# A nanobody against a lactococcin 972 family bacteriocin

Target, a bacteriocin sequence from Lactobacillales: MKSAKKLMTAFAVTAGLLGTGVGSAVMAASVGGGTWNYGVGLTGTFGYSDYLHNSKTHSASVGRTKSDCNKVTKTKGVWAQSKYTKIPPTGLNYWWSVS

Starting nanobody: EVQLVESGGGLVQTGGSLRLSCTASGSISNFNFMGWYRQVPGTQYELVAGIFRSGSLLYEDSVKGRFTISRDNAKNTLYLQMNSLKPEDTGMYYCAGKLLGRRQFSWGQGTQVTVSS

The site comprised target strand residues Tyr38 to Val40 and Tyr48, with loops spanning Ser24 to Met27, Gly41 to Thr45 and Ile87 to Thr90. The nanobody's CDR1 and CDR2 met target Leu42 and Thr43, while CDR3 reached toward the strand. In its framework, Tyr37 hydrogen-bonded to the Thr43 backbone, Leu47 lay against Thr45, and Tyr45 and Trp107 covered the proline-containing loop.

All structures and binding effects here were computed, not measured. Numbering is sequential along each chain, rather than by an antibody scheme. Changed residues belong to the nanobody and the partners they touch to the target. Each variant was compared with its parent, the best design up to then.

## The CDRs around target Leu42 and the strand

The first variant combined Asn32 to Thr, Phe33 to Tyr, Lys98 to Arg and Gly101 to Tyr. Asn32 and Phe33 had rested on target Leu42, Phe33 also on Thr43; the others made only glancing contacts. Predicted affinity fell. No reliable pose emerged to explain why.

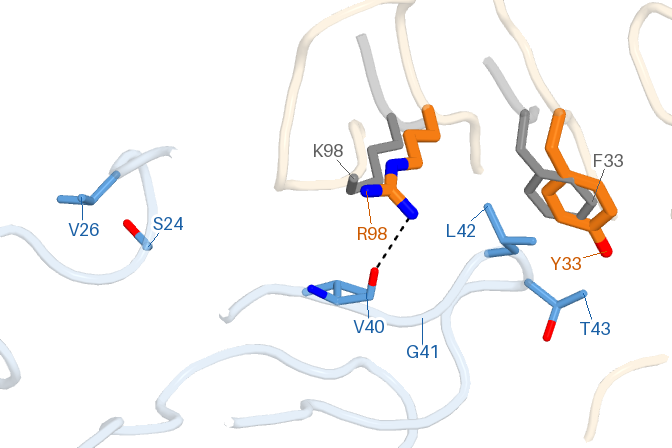
Lys98 to Arg and Phe33 to Tyr near target Val40 to Thr43, with old side chains gray, new ones orange and target residues blue. Throughout, dashed lines are the polar contacts of just the one model drawn; the text counts only contacts that most of the models share.

Arg102 to Ser came with Arg103 to Trp. Arg102 had grazed target Val26, whereas Arg103 had lain against Val26 and Tyr38 and hydrogen-bonded to the backbone of Met27, Tyr38 and Val40. Predicted affinity was essentially unchanged. The pose moved and neither replacement held a steady contact, so those bonds seemed dispensable at this stage.

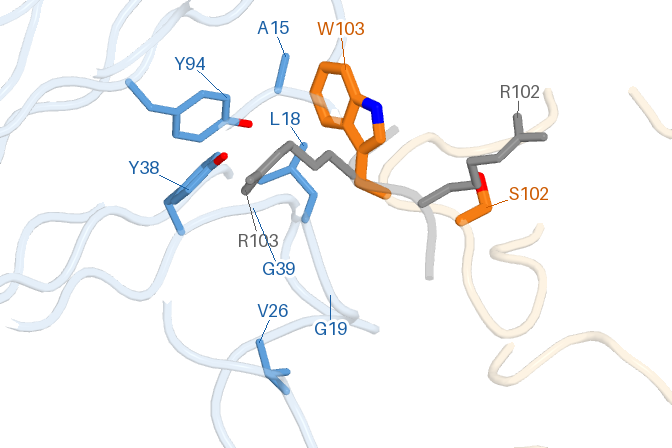
Arg103 to Trp and Arg102 to Ser, with target Val26, Tyr38 and Gly39.

Next came Asn30 to Asp, Phe52 to Tyr, Lys98 to Leu and Arg103 to Gln. Asn30 had no steady partner, Phe52 covered target Leu42 and Thr43, Lys98 skimmed Leu42, and Arg103 held the strand. The predicted effect was neutral. Tyr52 and Leu98 met Leu42, and Gln103 met Ala25 and Val26; new packing may have offset lost hydrogen bonds. The starting design remained the parent.

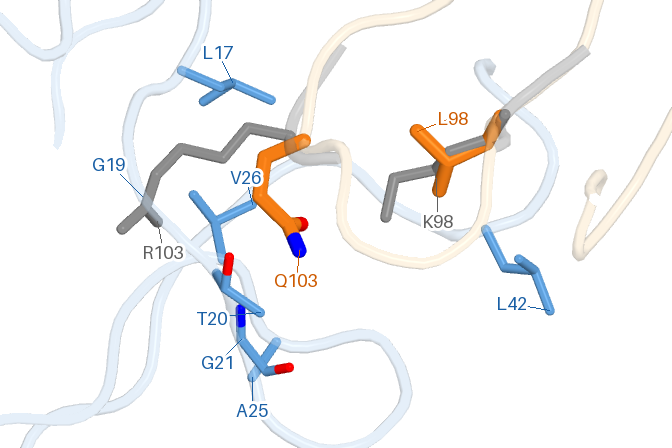
Arg103 to Gln and Lys98 to Leu, superimposed near target Ala25, Val26 and Leu42.

Lys98 to Thr and Gly101 to Glu replaced residues that had brushed target Val26 and Val40 to Leu42, and Ala25, respectively. Predicted affinity rose, making this the parent. Thr98 packed against Leu42 and hydrogen-bonded to its backbone, while Glu101 found no steady partner. The pose shifted, bringing the nanobody's Phe105 onto target Pro89 and costing Arg103 its Met27 and Val40 bonds. A short hydroxyl side chain plausibly suited the loop better than lysine, though the changes were not separated.

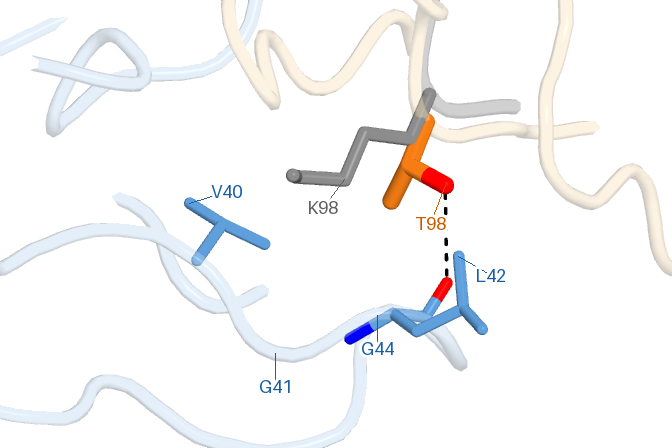
Lys98 to Thr, superimposed beside target Val40, Gly41, Leu42 and Gly44.

Phe33 to Ile was joined by Leu58 to Phe and Gln104 to Asp. Phe33 had covered target Leu42 and Thr43; the others had just reached Thr43 and Gly21, respectively. The combination was computed to be strongly unfavorable and gave no dependable pose. Losing the broad aromatic face at 33 was one possible cause.

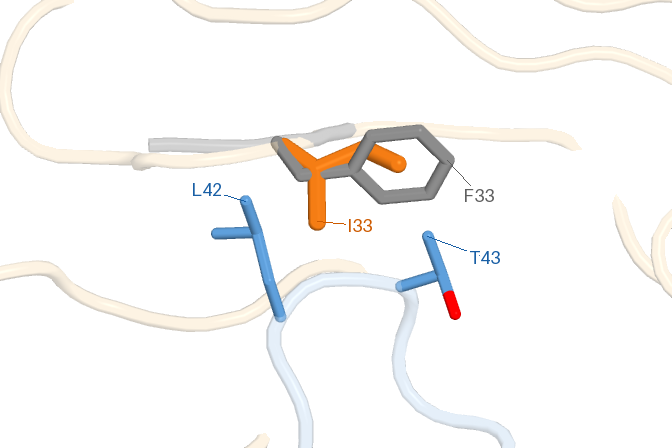
Phe33 to Ile, overlaid on the parent's pose at target Leu42 and Thr43.

Another variant carried Phe33 to Trp, Leu99 to Ile and Leu100 to Ile. Of these, only Phe33 had steady partners, target Leu42 and Thr43. Predicted affinity was higher, and all three changes were kept. In a shifted pose, Trp33 retained both contacts and hydrogen-bonded to the Thr43 backbone, and Ile100 reached Leu42, from which the nanobody's Asn32 withdrew. Either the indole's hydrogen bond or the added hydrophobic packing could have helped.

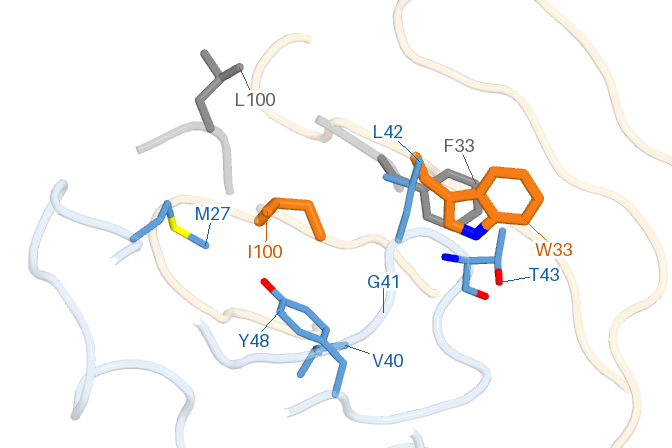
Phe33 to Trp and Leu100 to Ile around target Leu42 and Thr43.

## CDR3 between the strand and the proline loop

Asn32 to Val, Ile100 to Leu, Arg103 to Ile and Phe105 to Tyr were tried together. Asn32 had grazed target Leu42 and Ile100 had pressed against it. Arg103 had bonded to the Met27 and Tyr38 backbone, and Phe105 had spanned Val40, Gly44, Pro88 and Pro89. Predicted affinity fell sharply. The pose moved: Ile103 and Tyr105 paired with the backbone of target Gly23 and Gly21, Leu100 left Leu42, and Trp33 lost its hydrogen bond. The new contacts apparently compensated poorly.

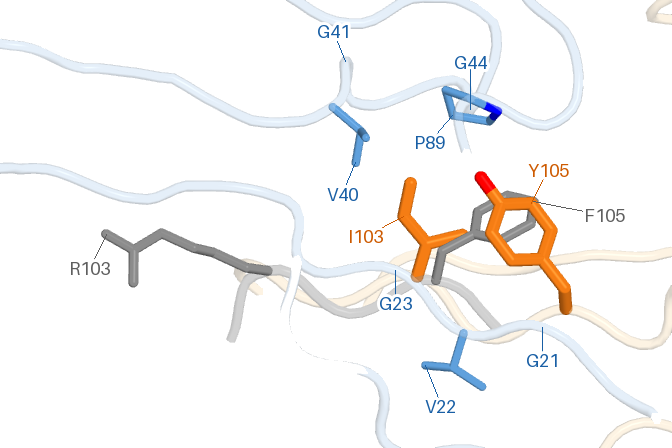
Phe105 to Tyr and Arg103 to Ile, superimposed near target Gly21, Gly23, Val40 and Pro89.

Glu101 to Asp accompanied Phe105 to Ile. The glutamate had skimmed target Ser24, Ala25 and Met27, and the ring had bridged Val40 and the prolines. The variant was level with the parent by the score and was not kept. Ile105 held only Pro89, but the nanobody's Arg103 gained a hydrogen bond to target Tyr38, perhaps making up the difference.

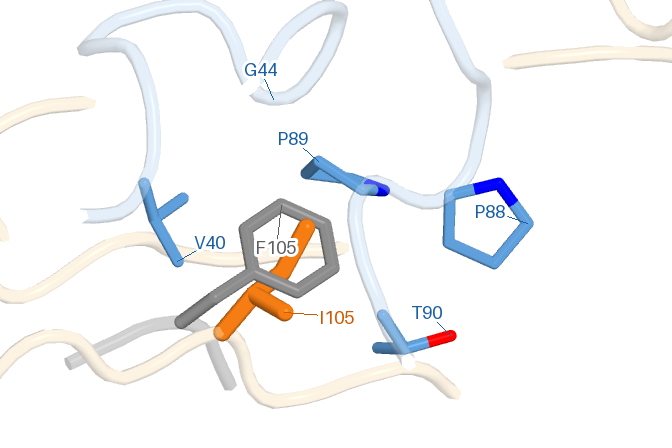
Phe105 to Ile beside target Val40, Gly44, Pro88 and Pro89.

Asn32 to Trp, Glu101 to Phe, Arg102 to Ile and Arg103 to Trp made the loops more hydrophobic. Only Arg103 had been firmly engaged, with target Met27, Tyr38 and Gly39. The predicted effect was strongly negative. In the altered pose Trp32 met Leu42 and Trp103 met Val26, while Phe101 and Ile102 found no steady partner. Trp103 had been tolerated earlier, so the other changes or the different parent probably mattered.

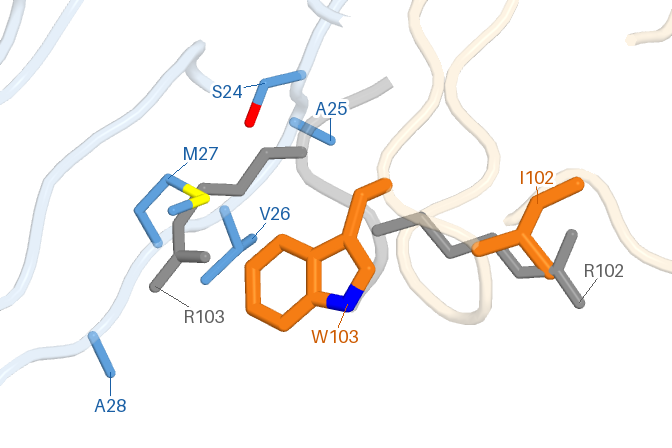
Arg103 to Trp and Arg102 to Ile, superimposed near target Ser24 to Ala28.

Ile100 to Phe and Phe105 to Met altered the contact with target Leu42 and the bridge from Val40 to the prolines. Predicted affinity was lower. Phe100 kept Leu42 and reached Tyr48, but Met105 retained only Gly44 and Pro89. Since Ile105 had been tolerated with even less contact, bulk at 100 may have contributed.

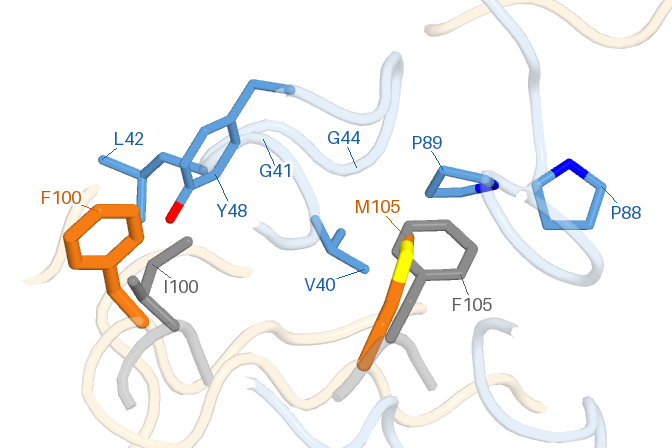
Phe105 to Met and Ile100 to Phe, with target Leu42, Gly44, Tyr48 and Pro89.

Phe105 to Met was then combined with Asn32 to Gly and Ile100 to Trp, at two positions bordering target Leu42. This variant was far inferior by the score. Trp100 still met Leu42 and Met105 again lacked Val40 and Pro88, but the pose shifted. The larger ring or a more flexible CDR1 could have deepened the loss.

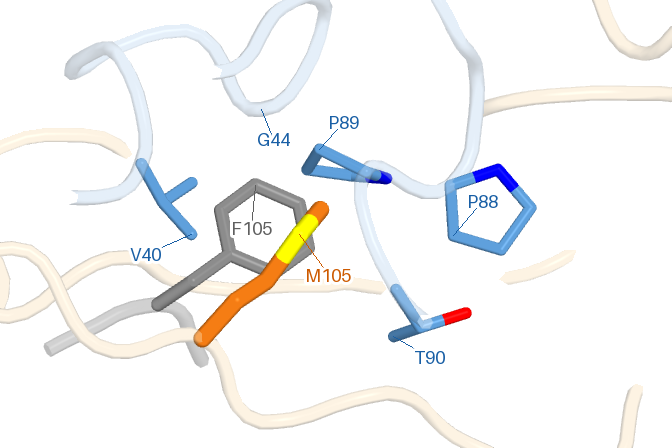
Phe105 to Met among target Val40, Gly44 and Pro88 to Thr90.

## The aromatic residues and their CDR3 neighbors

Asn30 to Asp, Trp33 to Phe, Phe52 to Tyr and Arg102 to Lys came next. Both aromatics had covered target Leu42 and Thr43, Trp33 with its hydrogen bond; the other two lacked steady partners. The set was computed to be favorable and became the parent. Phe33 kept both contacts without the bond, and Tyr52 kept Leu42. The nanobody's Ile100 gained target Val26, and Phe105 gained Thr90, suggesting better seating of CDR3. Asp30 and Tyr52 had also appeared in a neutral variant, so credit could not be assigned.

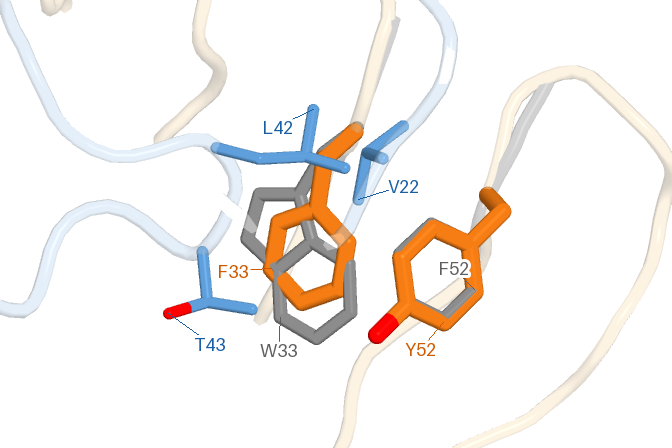
Trp33 to Phe and Phe52 to Tyr, superimposed at target Leu42 and Thr43.

Asn32 to His, Phe33 to Leu, Arg103 to Lys and Phe105 to Thr altered contacts with target Leu42 and Thr43, the strand and the proline loop. Predicted affinity was much lower, and no pose could be trusted. Removing two rings along with the arginine's hydrogen-bonding group probably took away too much.

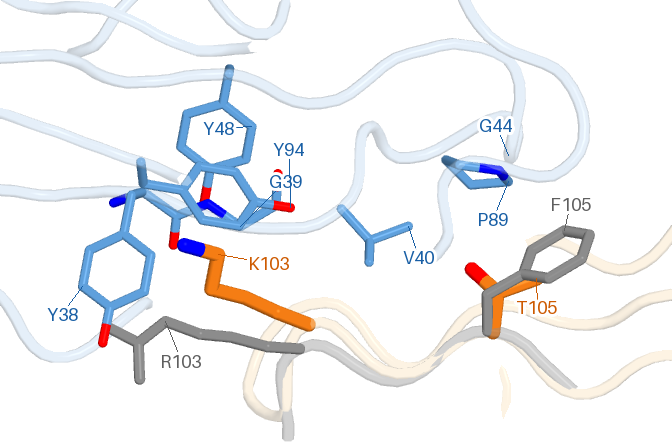
Phe105 to Thr and Arg103 to Lys, overlaid on the parent's pose near target Tyr38, Gly44 and Pro89.

Within CDR3, Thr98 to Glu, Glu101 to Thr, Arg103 to Thr and Phe105 to Val were combined. Thr98 and Arg103 had bonded to target backbone, Glu101 had grazed Ala25, and Phe105 had covered the prolines. The predicted effect was heavily negative. Without a reliable pose, the loss of several anchors at once was only a likely explanation.

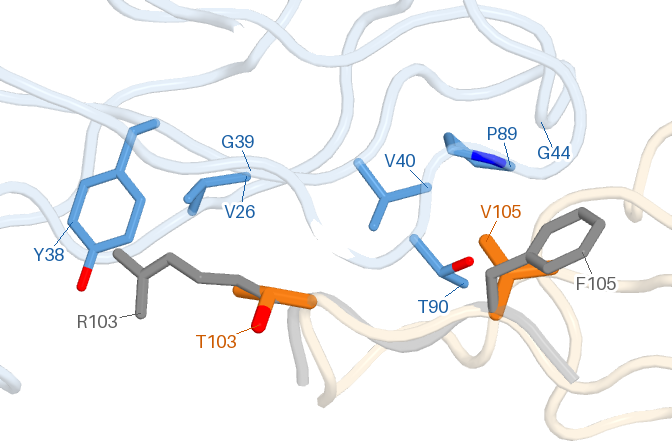
Phe105 to Val and Arg103 to Thr, overlaid on the parent's pose near target Tyr38, Gly39 and Pro89.

Tyr52 to Ser, Arg103 to Leu and Phe105 to Ala replaced residues lying on target Leu42, the strand and the prolines, respectively. Predicted affinity fell steeply, again with an uncertain pose. Serine and alanine presumably could not fill the space the rings had occupied.

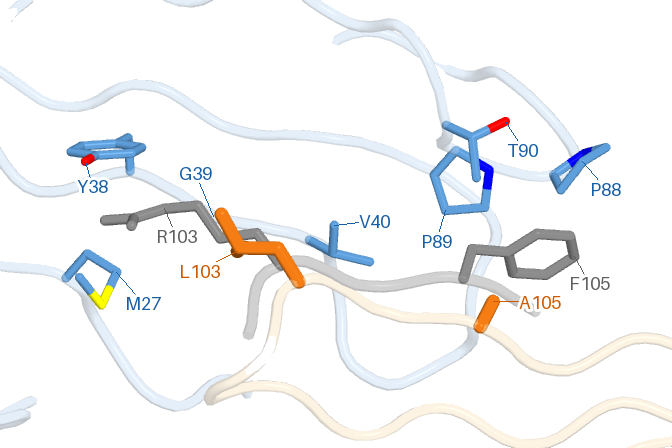
Arg103 to Leu and Phe105 to Ala, with target Met27, Tyr38, Pro88 and Pro89.

## Nonpolar packing and the target Leu42 backbone

Leu57 to Thr and Leu58 to Ile, at positions with little or no target contact, accompanied Ile100 to Leu and Phe105 to Trp. Ile100 had bridged target Val26 and Leu42; Phe105 had covered Gly44 and Pro88 to Thr90. The variant was markedly inferior by the score. Leu100 traded Val26 for Ala25, Trp105 gained Val40 but lost Pro88 and Thr90, and the nanobody's Tyr37 left target Ile87. A poorer shape match seemed likely.

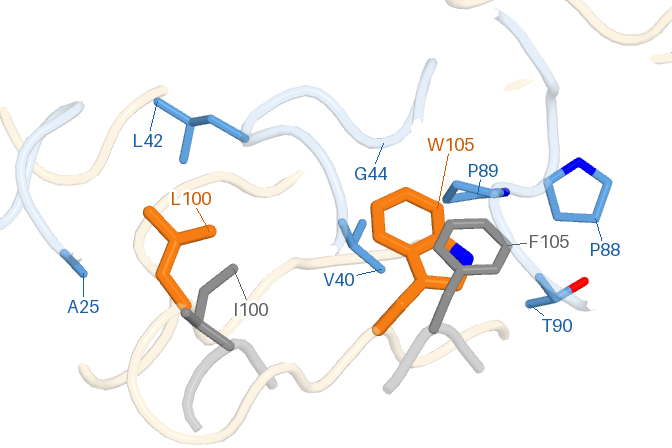
Phe105 to Trp and Ile100 to Leu near target Ala25, Val40, Leu42 and Pro89.

Asn32 to Thr and Ile100 to Met changed a light contact with target Leu42 and the bridge from Leu42 to Val26. The pair was computed to be unfavorable. Thr32 packed against Leu42, and Met100 kept Leu42 but exchanged Val26 for Tyr48. Flexible methionine may have fitted less well, although Thr32 had also featured in an earlier unfavorable variant.

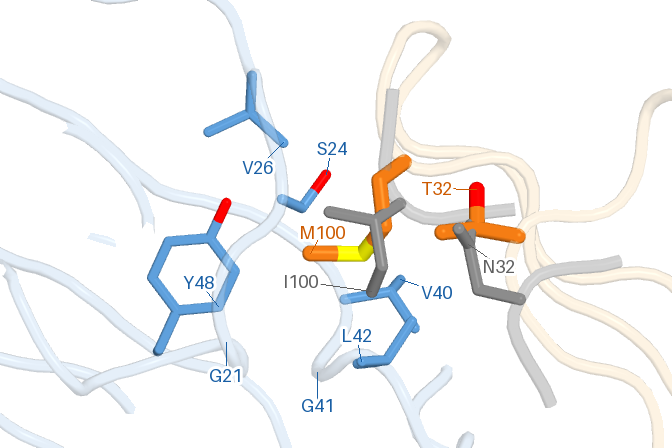
Ile100 to Met and Asn32 to Thr, with target Val26, Leu42 and Tyr48.

Thr98 to Ser was paired with Glu101 to Lys. Thr98 had bonded to the target Leu42 backbone, and Glu101 had brushed Ala25. Predicted affinity was far lower. Ser98 kept the bond, but the pose shifted, and the nanobody's Ile100, Arg103 and Phe105 lost target Val26, Gly39 and Pro88, respectively. The missing methyl or the reversed charge may have unsettled CDR3.

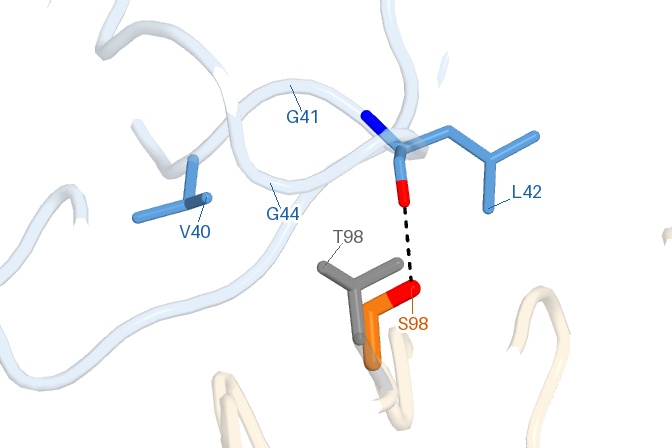
Thr98 to Ser beside target Val40, Gly41, Leu42 and Gly44.

## What the target wants

The best design carried Asp30, Tyr52, Thr98, Ile99, Ile100, Glu101 and Lys102. Its interface was confidently modelled, and its predicted affinity was far higher than at the start.

Final nanobody: EVQLVESGGGLVQTGGSLRLSCTASGSISDFNFMGWYRQVPGTQYELVAGIYRSGSLLYEDSVKGRFTISRDNAKNTLYLQMNSLKPEDTGMYYCAGTIIEKRQFSWGQGTQVTVSS

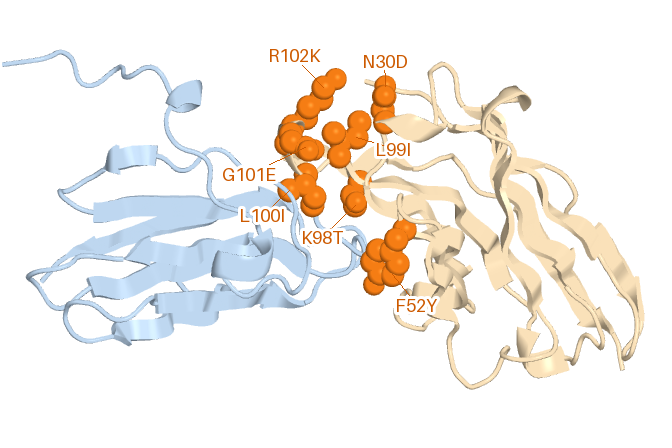
The final complex, target pale blue and nanobody pale orange, with side chains differing from the start as orange spheres.

The predictions favored enclosing target Leu42 with aromatics at nanobody positions 33 and 52, threonine at 98 to bond to its backbone, and isoleucine at 100 to bridge to Val26. Arg103 supplied hydrogen bonds to the target Met27 and Tyr38 backbone, though it was replaceable early on. Phe105 covered the target's proline loop, with isoleucine tolerated in one pairing. Framework Tyr37, Tyr45, Leu47 and Trp107 completed the interface and were never varied.

Because changes always came in groups, the cautions are inferences. The predictions argued against bulkier or more flexible residues at 100, small residues at 105 combined with loss of Arg103, nonaromatic residues at 33, and pairing Ser98 with Lys101. They favored a close nonpolar fit supported by hydrogen bonds to the target backbone, rather than hydrophobic bulk alone.